User: The target is the bacterial nickel import ATP-binding protein NikE.

Target sequence: MYLLELKGIFKSYRRGGLFGTRERISVLKDIHLGLEEGACVGLLGRSGCGKSTLGRIALNLEPPDAGQVFYQGRRLETLNREAYREYRRNAQVVFQNSQGATNPRLTAGEIIAEPILNFENPEKKALRRRVDELLERVGLASADAEKSPRQFSGGELQRICIARAIALSPRLIVLDEAVSSLDMLIQARIIDLLLELQRELKMTYLFISHDIRVLLKVSDRLVVMHDGRLVEQSLDMEAVDGFTHPMFTRLLEAILPPTPARVN

Starting nanobody: QVQLVESGGGVVQPGRSLRLSCAASGFIEDAFLMGWYRQAPGKQRELVASIKLLKGRTNYADSVKGRFTISRDNSKNTMYLQMNSLKPEDTAVYYCATNILVDGRIQIYWGQGTQVTVSS

This is the structural model for those sequences.
């Protein structure tokens, strides 16, 4: 059964035009997508195809213009205040831009603690132990809790964002290009971390990326988005060989080999 | 340049067991799936079992569930198919395969096959 299901989702935005005209930019067009509990569903597409908008709608960060989102069979729009708060506790996100996703005035420990403090009222000692445990789970030292975001590499700061995302033991994480800005070695390490956390905490992932190499490795099934539509969906990774949509083929052909003899 | 070599096929009586091995060499980092396929005379090649290389998740054809088990030994770069309770309808050439992203394409590399014959 699905943890989260999107049915008939449409989304558009209005933009001001020259001379006072307004035009609608259609971003999502009749989206049907289910996220199986405990699965990693890979969402592949080019920049601008609607991937991030779909992620925000799945997180209930903005409403669709039409269609419905179901969490554990219940429509999100009908949730009372307490059920909505429980959904927010269980649906978390990791963004590509870790610097833009963190408050630079907070330490790493404070960043990781934010969701805990928003949803709970722990004792100071208990909060410190949870933050230390979360840092260790993402491969950082407890002393790192005192550092500001500027004192971390991009990969380290992404580990902080992952620790924040798992802090409430969520059921769902949207990974929005979460490894795309990292070099290949750091990327592989973050991917290993994410898969280990998924197994241990029994989480569901919506893994959004334009990089098919990442998605082939991490996904239980693959979904391809083009121009606001889902143009390919597999039941499993064995079925991906049957994908024929030209956008999928172009994404495969656009992969550049590593630069073998040069420092990157 | 991936090479796959199957072994362990043979002739056995119904109800017995065989263990097939697939030794991989020249393995490319972008491999994501391995599996066993079979082809009986006059029939199309069909998937028997598969395993995702990074996640370890397995998949089986309905006709072999509960009887066959796919596994890997990462230290030896070898995949196995344990075939228990063999039936005459399991008679086929068994092929090892791997799915790899190469040169902008998903490609399947095949072994040469090993014969399994189940007869009284």
């Amino acid at each position: 059964m699905y943890l989260l299901e999107l049915k008939g989702i449409f989304k558009s935005y209005r933009r001001g035009g020259l001379f006072g005209t307004r035009e609608r930019i259609s971003v999502l067009k009749d989206i049907h997508l289910g996220l199986e509990e405990g699965a990693c569903v890979g969402l592949l597409g080019r920049s601008g195809c609607g991937k991030s908008t779909l992620g925000r709608i799945a997180l209930n960060l903005e409403p669709p213009d039409a269609g419905q989102v179901f969490y554990q069979g219940r429509r999100l729009e009908t949730l009372n205040r307490e059920a909505y708060r429980e959904y927010r506790r269980n649906a978390q996100v990791v963004f590509q831009n870790s610097q833009g996703a963190t408050n630079p005035r907070l330490t790493a420990g404070e960043i990781i603690a934010e969701p805990i403090l928003n949803f709970e009222n722990p004792e100071k000692k208990a909060l410190r132990r949870r933050v230390d445990e979360l840092l260790e789970r993402v491969g950082l030292a407890s002393a790192d809790a005192e550092k500001s975001p500027r004192q971390f590499s991009g990969g380290e700061l992404q580990r902080i964002c992952i620790a924040r995302a798992i802090a409430l033991s969520p059921r769902l994480i949207v990974l929005d290009e979460a490894v795309s800005s990292l070099d290949m070695l750091i990327q592989a390490r973050i991917i290993d971390l994410l898969l280990e956390l998924q197994r241990e905490l029994k989480m569901t992932y919506l893994f959004i990326s334009h990089d098919i190499r990442v998605l082939l490795k991490v996904s239980d099934r693959l979904v391809v988005m083009h121009d606001g539509r889902l143009v390919e969906q597999s039941l499993d990774m064995e079925a991906v060989d049957g994908f024929t949509h030209p956008m999928f083929t172009r994404l495969l052909e656009a992969i550049l080999p590593p630069t073998p003899a040069r420092v990157n | 340049q991936v090479q796959l070599v199957e072994s362990g096929g043979g002739v056995v009586q119904p109800g017995r067991s065989l263990r097939l091995s697939c030794a991989a060499s020249g393995f490319i980092e972008d491999a994501f799936l391995m599996g066993w396929y079979r082809q009986a005379p006059g029939k199309q090649r069909e998937l028997v079992a598969s395993i995702k290389l990074l996640k370890g998740r397995t998949n089986y054809a309905d006709s072999v569930k509960g009887r066959f088990t796919i596994s890997r030994d990462n230290s030896k770069n070898t995949m196995y198919l344990q075939m228990n309770s063999l039936k005459p309808e399991d008679t086929a050439v068994y092929y090892c395969a791997t799915n790899i992203l190469v040169d902008g394409r998903i490609q399947i590399y095949w072994g040469q096959g090993t014969q399994v014959t189940v007869s009284s």

Model: All structures and binding outcomes here are computed predictions, and none comes from an assay.

User: The first round changes the nanobody at two places, S50H and L101K. What happens?

Model: The pair scores far below the starting design, which remains the parent, the best design so far. In the parent, CDR2's Ser50 hydrogen-bonds to target Glu238, and CDR3's Leu101 rests against target Arg213, Leu216 and Ile255. The variant has no dependable pose. Histidine may crowd its site, or lysine may be repelled by Arg213, but the two effects cannot be separated.

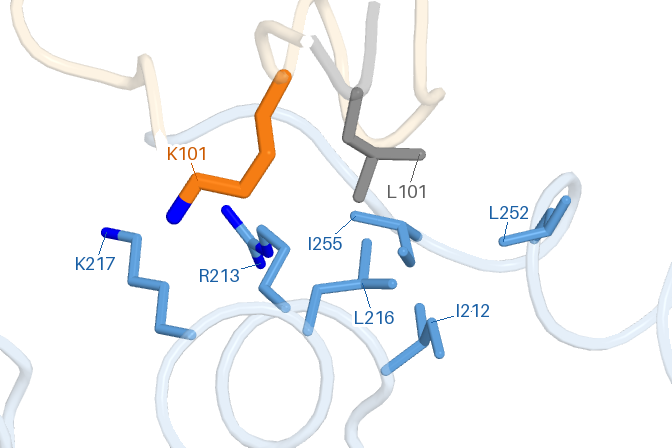
L101K is overlaid on the parent's pose near target Arg213, Leu216 and Ile255, with the old side chain gray, the new one orange and target residues blue. Here and below, any dashes link polar atoms that lie close in one sampled model; the discussion ignores those that don't recur across predictions.

User: What about M34S together with R57K?

Model: This is a predicted gain, and both changes carry forward. Binder position 34, in CDR1, makes no lasting target contact as methionine or serine. In CDR2, Arg57 lies against target Asp220 and forms a salt bridge with it, while Lys57 keeps only the bridge. These contacts don't explain the gain, and neither change can be credited alone.

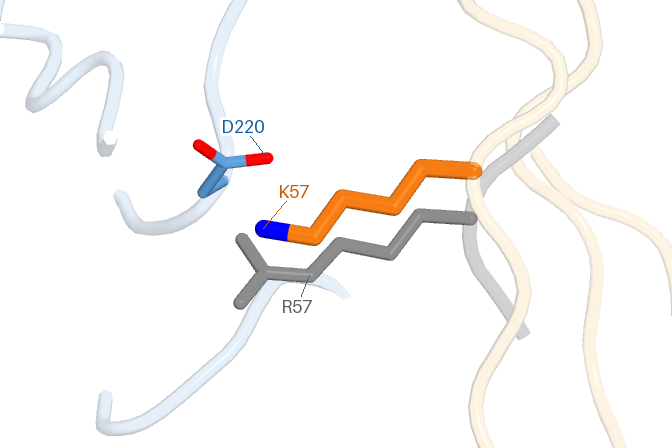
R57K is shown beside target Asp220.

User: How does I106Y fare?

Model: It scores far below the parent and is dropped. The binder's Ile106, in CDR3, sits against target Leu216 and Phe248, whereas the tyrosine variant cannot be placed reliably. That hydrophobic spot probably suits a compact aliphatic side chain better than a long ring with a polar tip.

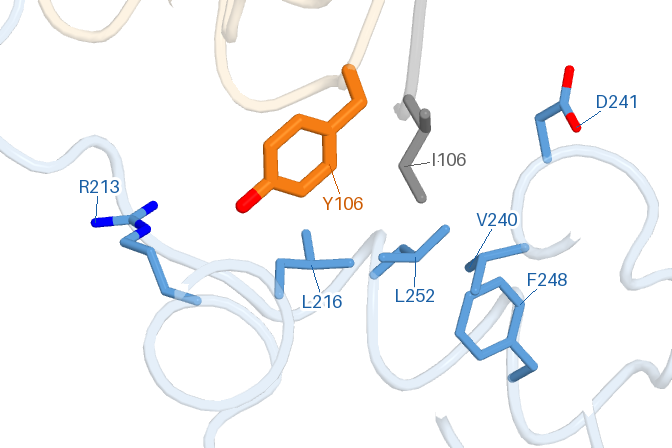
I106Y is laid onto the parent's pose among target residues including Leu216, Phe248 and Leu252.

User: And F32L?

Model: The result is a large predicted loss, so the binder keeps Phe32. This CDR1 ring leans on target Leu216, and with leucine no clear binding arrangement emerges. Both side chains are hydrophobic, which suggests that the ring's size or flat shape matters too.

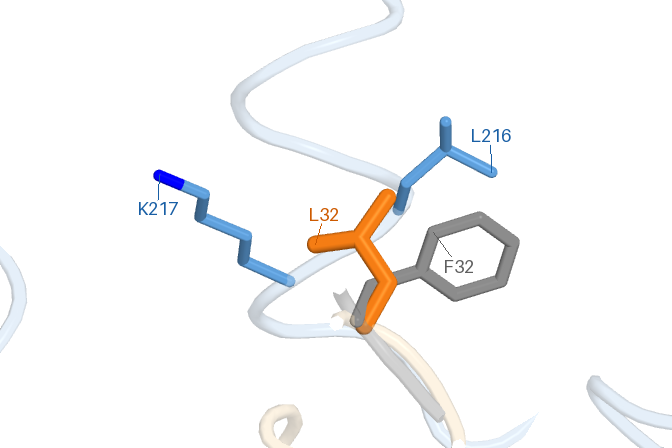
F32L is superimposed on the parent's pose by target Leu216 and Lys217.

User: What does L101Q do?

Model: It scores far below the parent, which stands. The binder's Leu101 contacts target Arg213 and Leu216, while the glutamine variant's position on the target is uncertain. A polar amide is likely a poor partner for Leu216 and the hydrocarbon stretch of Arg213.

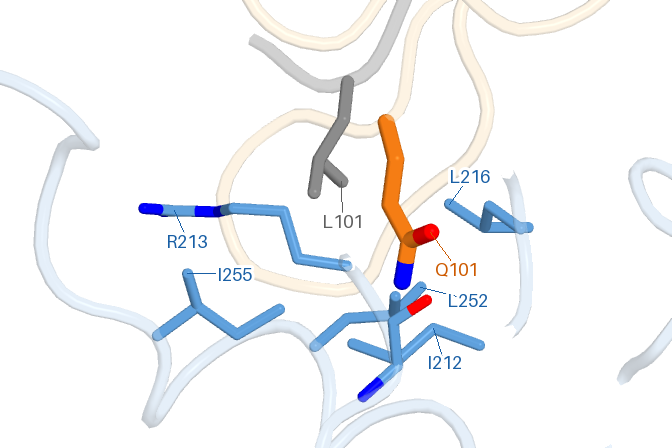
L101Q appears on the parent's pose with target Ile212, Arg213, Leu216, Leu252 and Ile255.

User: How about L101Y?

Model: Tyrosine brings a predicted gain, and this variant becomes the parent. The binder's Tyr101 keeps leucine's contacts with target Arg213 and Leu216, reaches Ile212 and Leu252 as well, and hydrogen-bonds to the Leu252 backbone. Elsewhere, target Lys217 picks up a salt bridge with binder Asp30 and a contact with binder Phe32. The ring plausibly covers more of the nonpolar helical surface while its hydroxyl finds a polar partner.

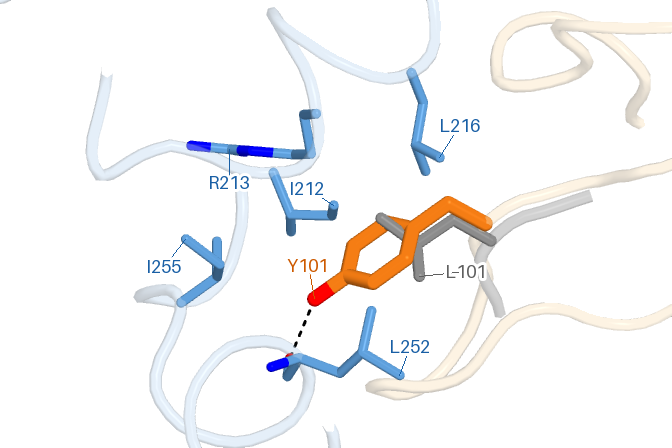
L101Y is shown among target Ile212, Arg213, Leu216, Leu252 and Ile255.

User: What comes of I108D?

Model: A large predicted loss follows, and the parent is unchanged. The binder's Ile108, in CDR3, lies against target Asp241, and the aspartate variant yields no trustworthy pose. Trading that contact for a negative charge beside another negative charge is a likely cause.

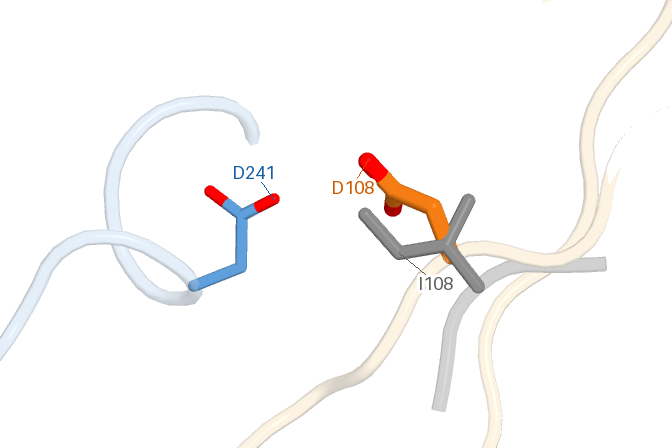
I108D is overlaid on the parent's pose next to target Asp241.

User: How does a round with Y101S go?

Model: Serine scores far below the parent, so tyrosine stays. The binder's Ser101 only grazes target Ile212, Arg213 and Leu216, and it loses both the contact and the hydrogen bond with Leu252. Binder Lys52 gains a hydrogen bond to the backbone of target Asp220, but that does not compensate. Serine seems too short to cover this surface, despite also having a hydroxyl.

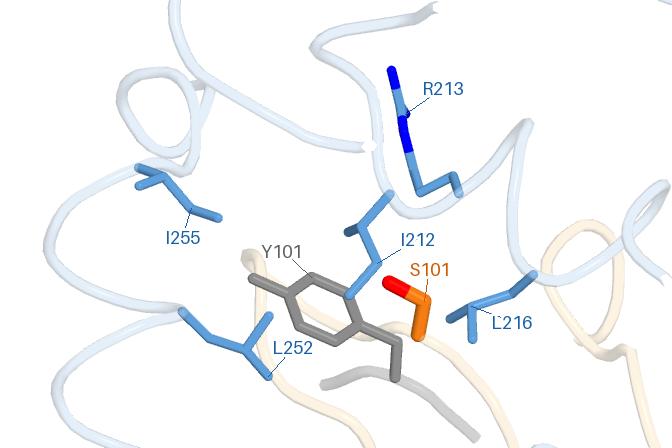
Y101S is shown with target residues including Ile212, Arg213, Leu216 and Leu252.

User: And Y101N?

Model: This too is a large predicted loss and is set aside. The ring contacts and backbone hydrogen bond of binder Tyr101 give way to a complex with no well-defined pose. With glutamine, serine and asparagine all faring poorly, the position appears to need nonpolar bulk, which leucine offers and tyrosine extends.

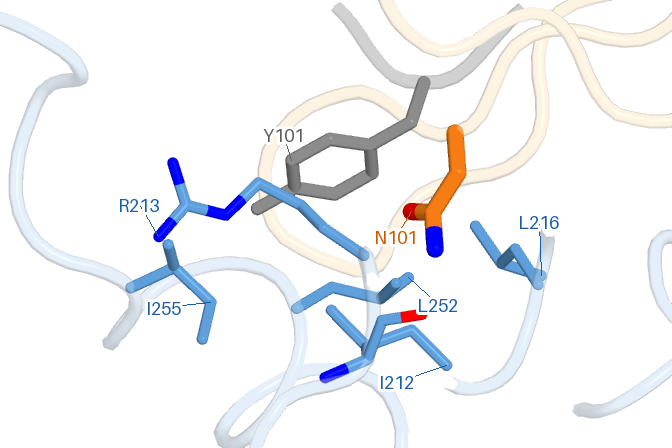
Y101N is laid onto the parent's pose near target Ile212, Arg213, Leu216 and Leu252.

User: What happens with F32G?

Model: It scores far below the parent and is not kept. The binder's Phe32 now touches both Leu216 and Lys217 of the target, while the glycine variant has no convincing placement. Glycine removes the side chain and may loosen CDR1. Since leucine also fares badly here, the missing ring is the simpler explanation.

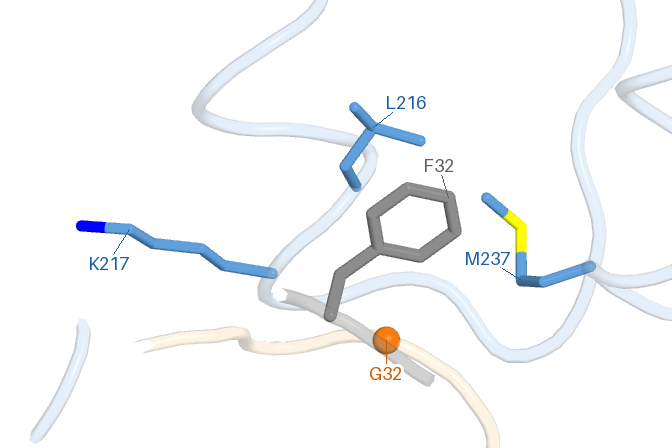
F32G is shown with target Leu216, Lys217 and Met237.

User: What about Q107R?

Model: It scores above the parent and takes its place. Neither glutamine nor arginine at this CDR3 position holds a persistent contact with the target, so the contacts leave the gain unexplained.

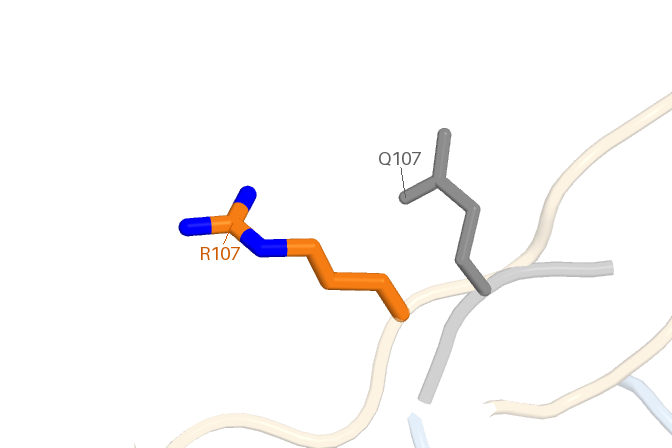
Q107R is shown with no target residue close enough to draw.

User: How does L33D turn out?

Model: It is a predicted loss, and leucine stays. The binder's Leu33, in CDR1, rests on target Glu238, Ala239 and Val240, whereas Asp33 meets Met237 in a shifted pose. The binder's framework Tyr37 loses its contact with Val240 and its hydrogen bonds to the backbones of target Val240 and Asp241.

Binder Tyr37 and Leu47 now touch target Met237, and binder Asp30 gains a salt bridge with target Arg213, without offsetting the loss. A carboxylate is probably unwelcome beside acidic Glu238 and its nonpolar neighbours.

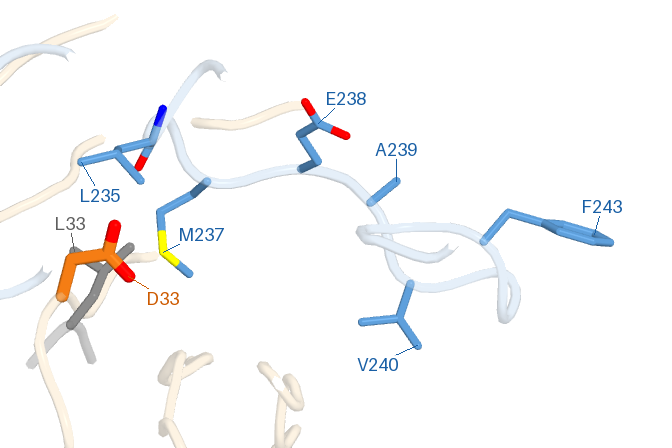
L33D is shown by target residues including Met237, Glu238, Ala239 and Val240.

User: What does F27T do?

Model: It scores about level with the parent, which is retained. The binder's Phe27, in CDR1, lies against target Arg262, while Thr27 has no stable target contact. That contact apparently adds little to predicted binding.

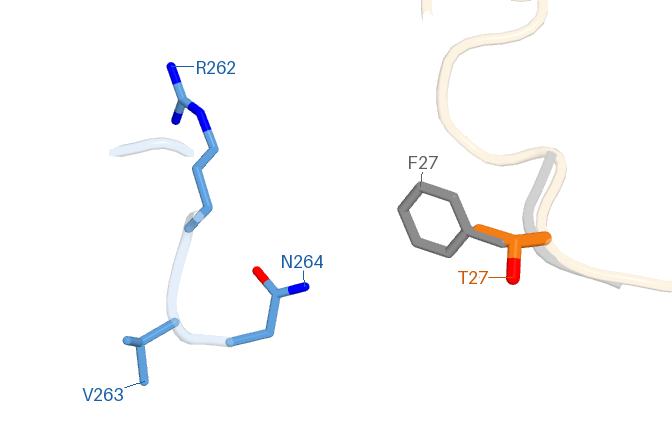
F27T is shown near target Arg262, Val263 and Asn264.

User: And S50A?

Model: Alanine scores below the parent, so serine stays. The binder's Ser50 hydrogen-bonds to the backbone of target Glu238, which Ala50 merely brushes. Binder Asn59 picks up a hydrogen bond to that backbone, but binder Leu33 loses its contact with Glu238. The serine hydroxyl probably helps seat this target loop against the nanobody.

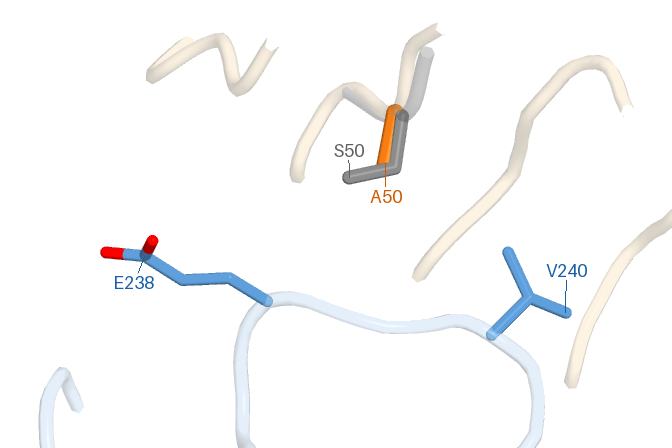
S50A is shown beside target Glu238 and Val240.

User: Which design is best overall?

Model: The one carrying M34S, R57K, L101Y and Q107R scores far above the start, and its interface is predicted with confidence.

Final nanobody: QVQLVESGGGVVQPGRSLRLSCAASGFIEDAFLSGWYRQAPGKQRELVASIKLLKGKTNYADSVKGRFTISRDNSKNTMYLQMNSLKPEDTAVYYCATNIYVDGRIRIYWGQGTQVTVSS

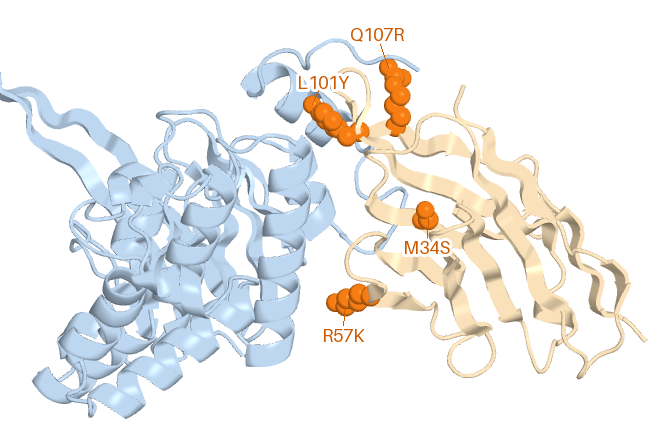
The whole final complex shows the target in pale blue and the binder in pale orange, with side chains that differ from the start as orange spheres.

User: What does this target want from a binder?

Model: The predictions favor well-fitted hydrophobic side chains around target Leu216. On the binder, that means a ring at 32, isoleucine rather than tyrosine at 106, and nonpolar bulk at 101, where tyrosine does best of those tried. In the final model, Tyr101 still covers target Ile212, Arg213 and Leu216 but hydrogen-bonds to Thr259, so that coverage looks more consistent than its polar partner.

Along the target loop from Glu238 to Asp241, they favor nonpolar binder residues at 33 and 108 and a small hydroxyl at 50, with binder Tyr37 and Asn99 also bonding to the loop's backbone. Modelled salt bridges include binder Asp30 with target Lys217, binder Lys55 with target Asp220, and binder Lys57, now with target Glu238, though no round isolates their worth. Binder Ser34 and Arg107 are retained without a contact to explain them, and the ring at 27 looks dispensable.

The predictions argue against aspartate at binder positions 33 and 108, glutamine, asparagine or serine at 101, and removing the ring at 32 or the hydroxyl at 50.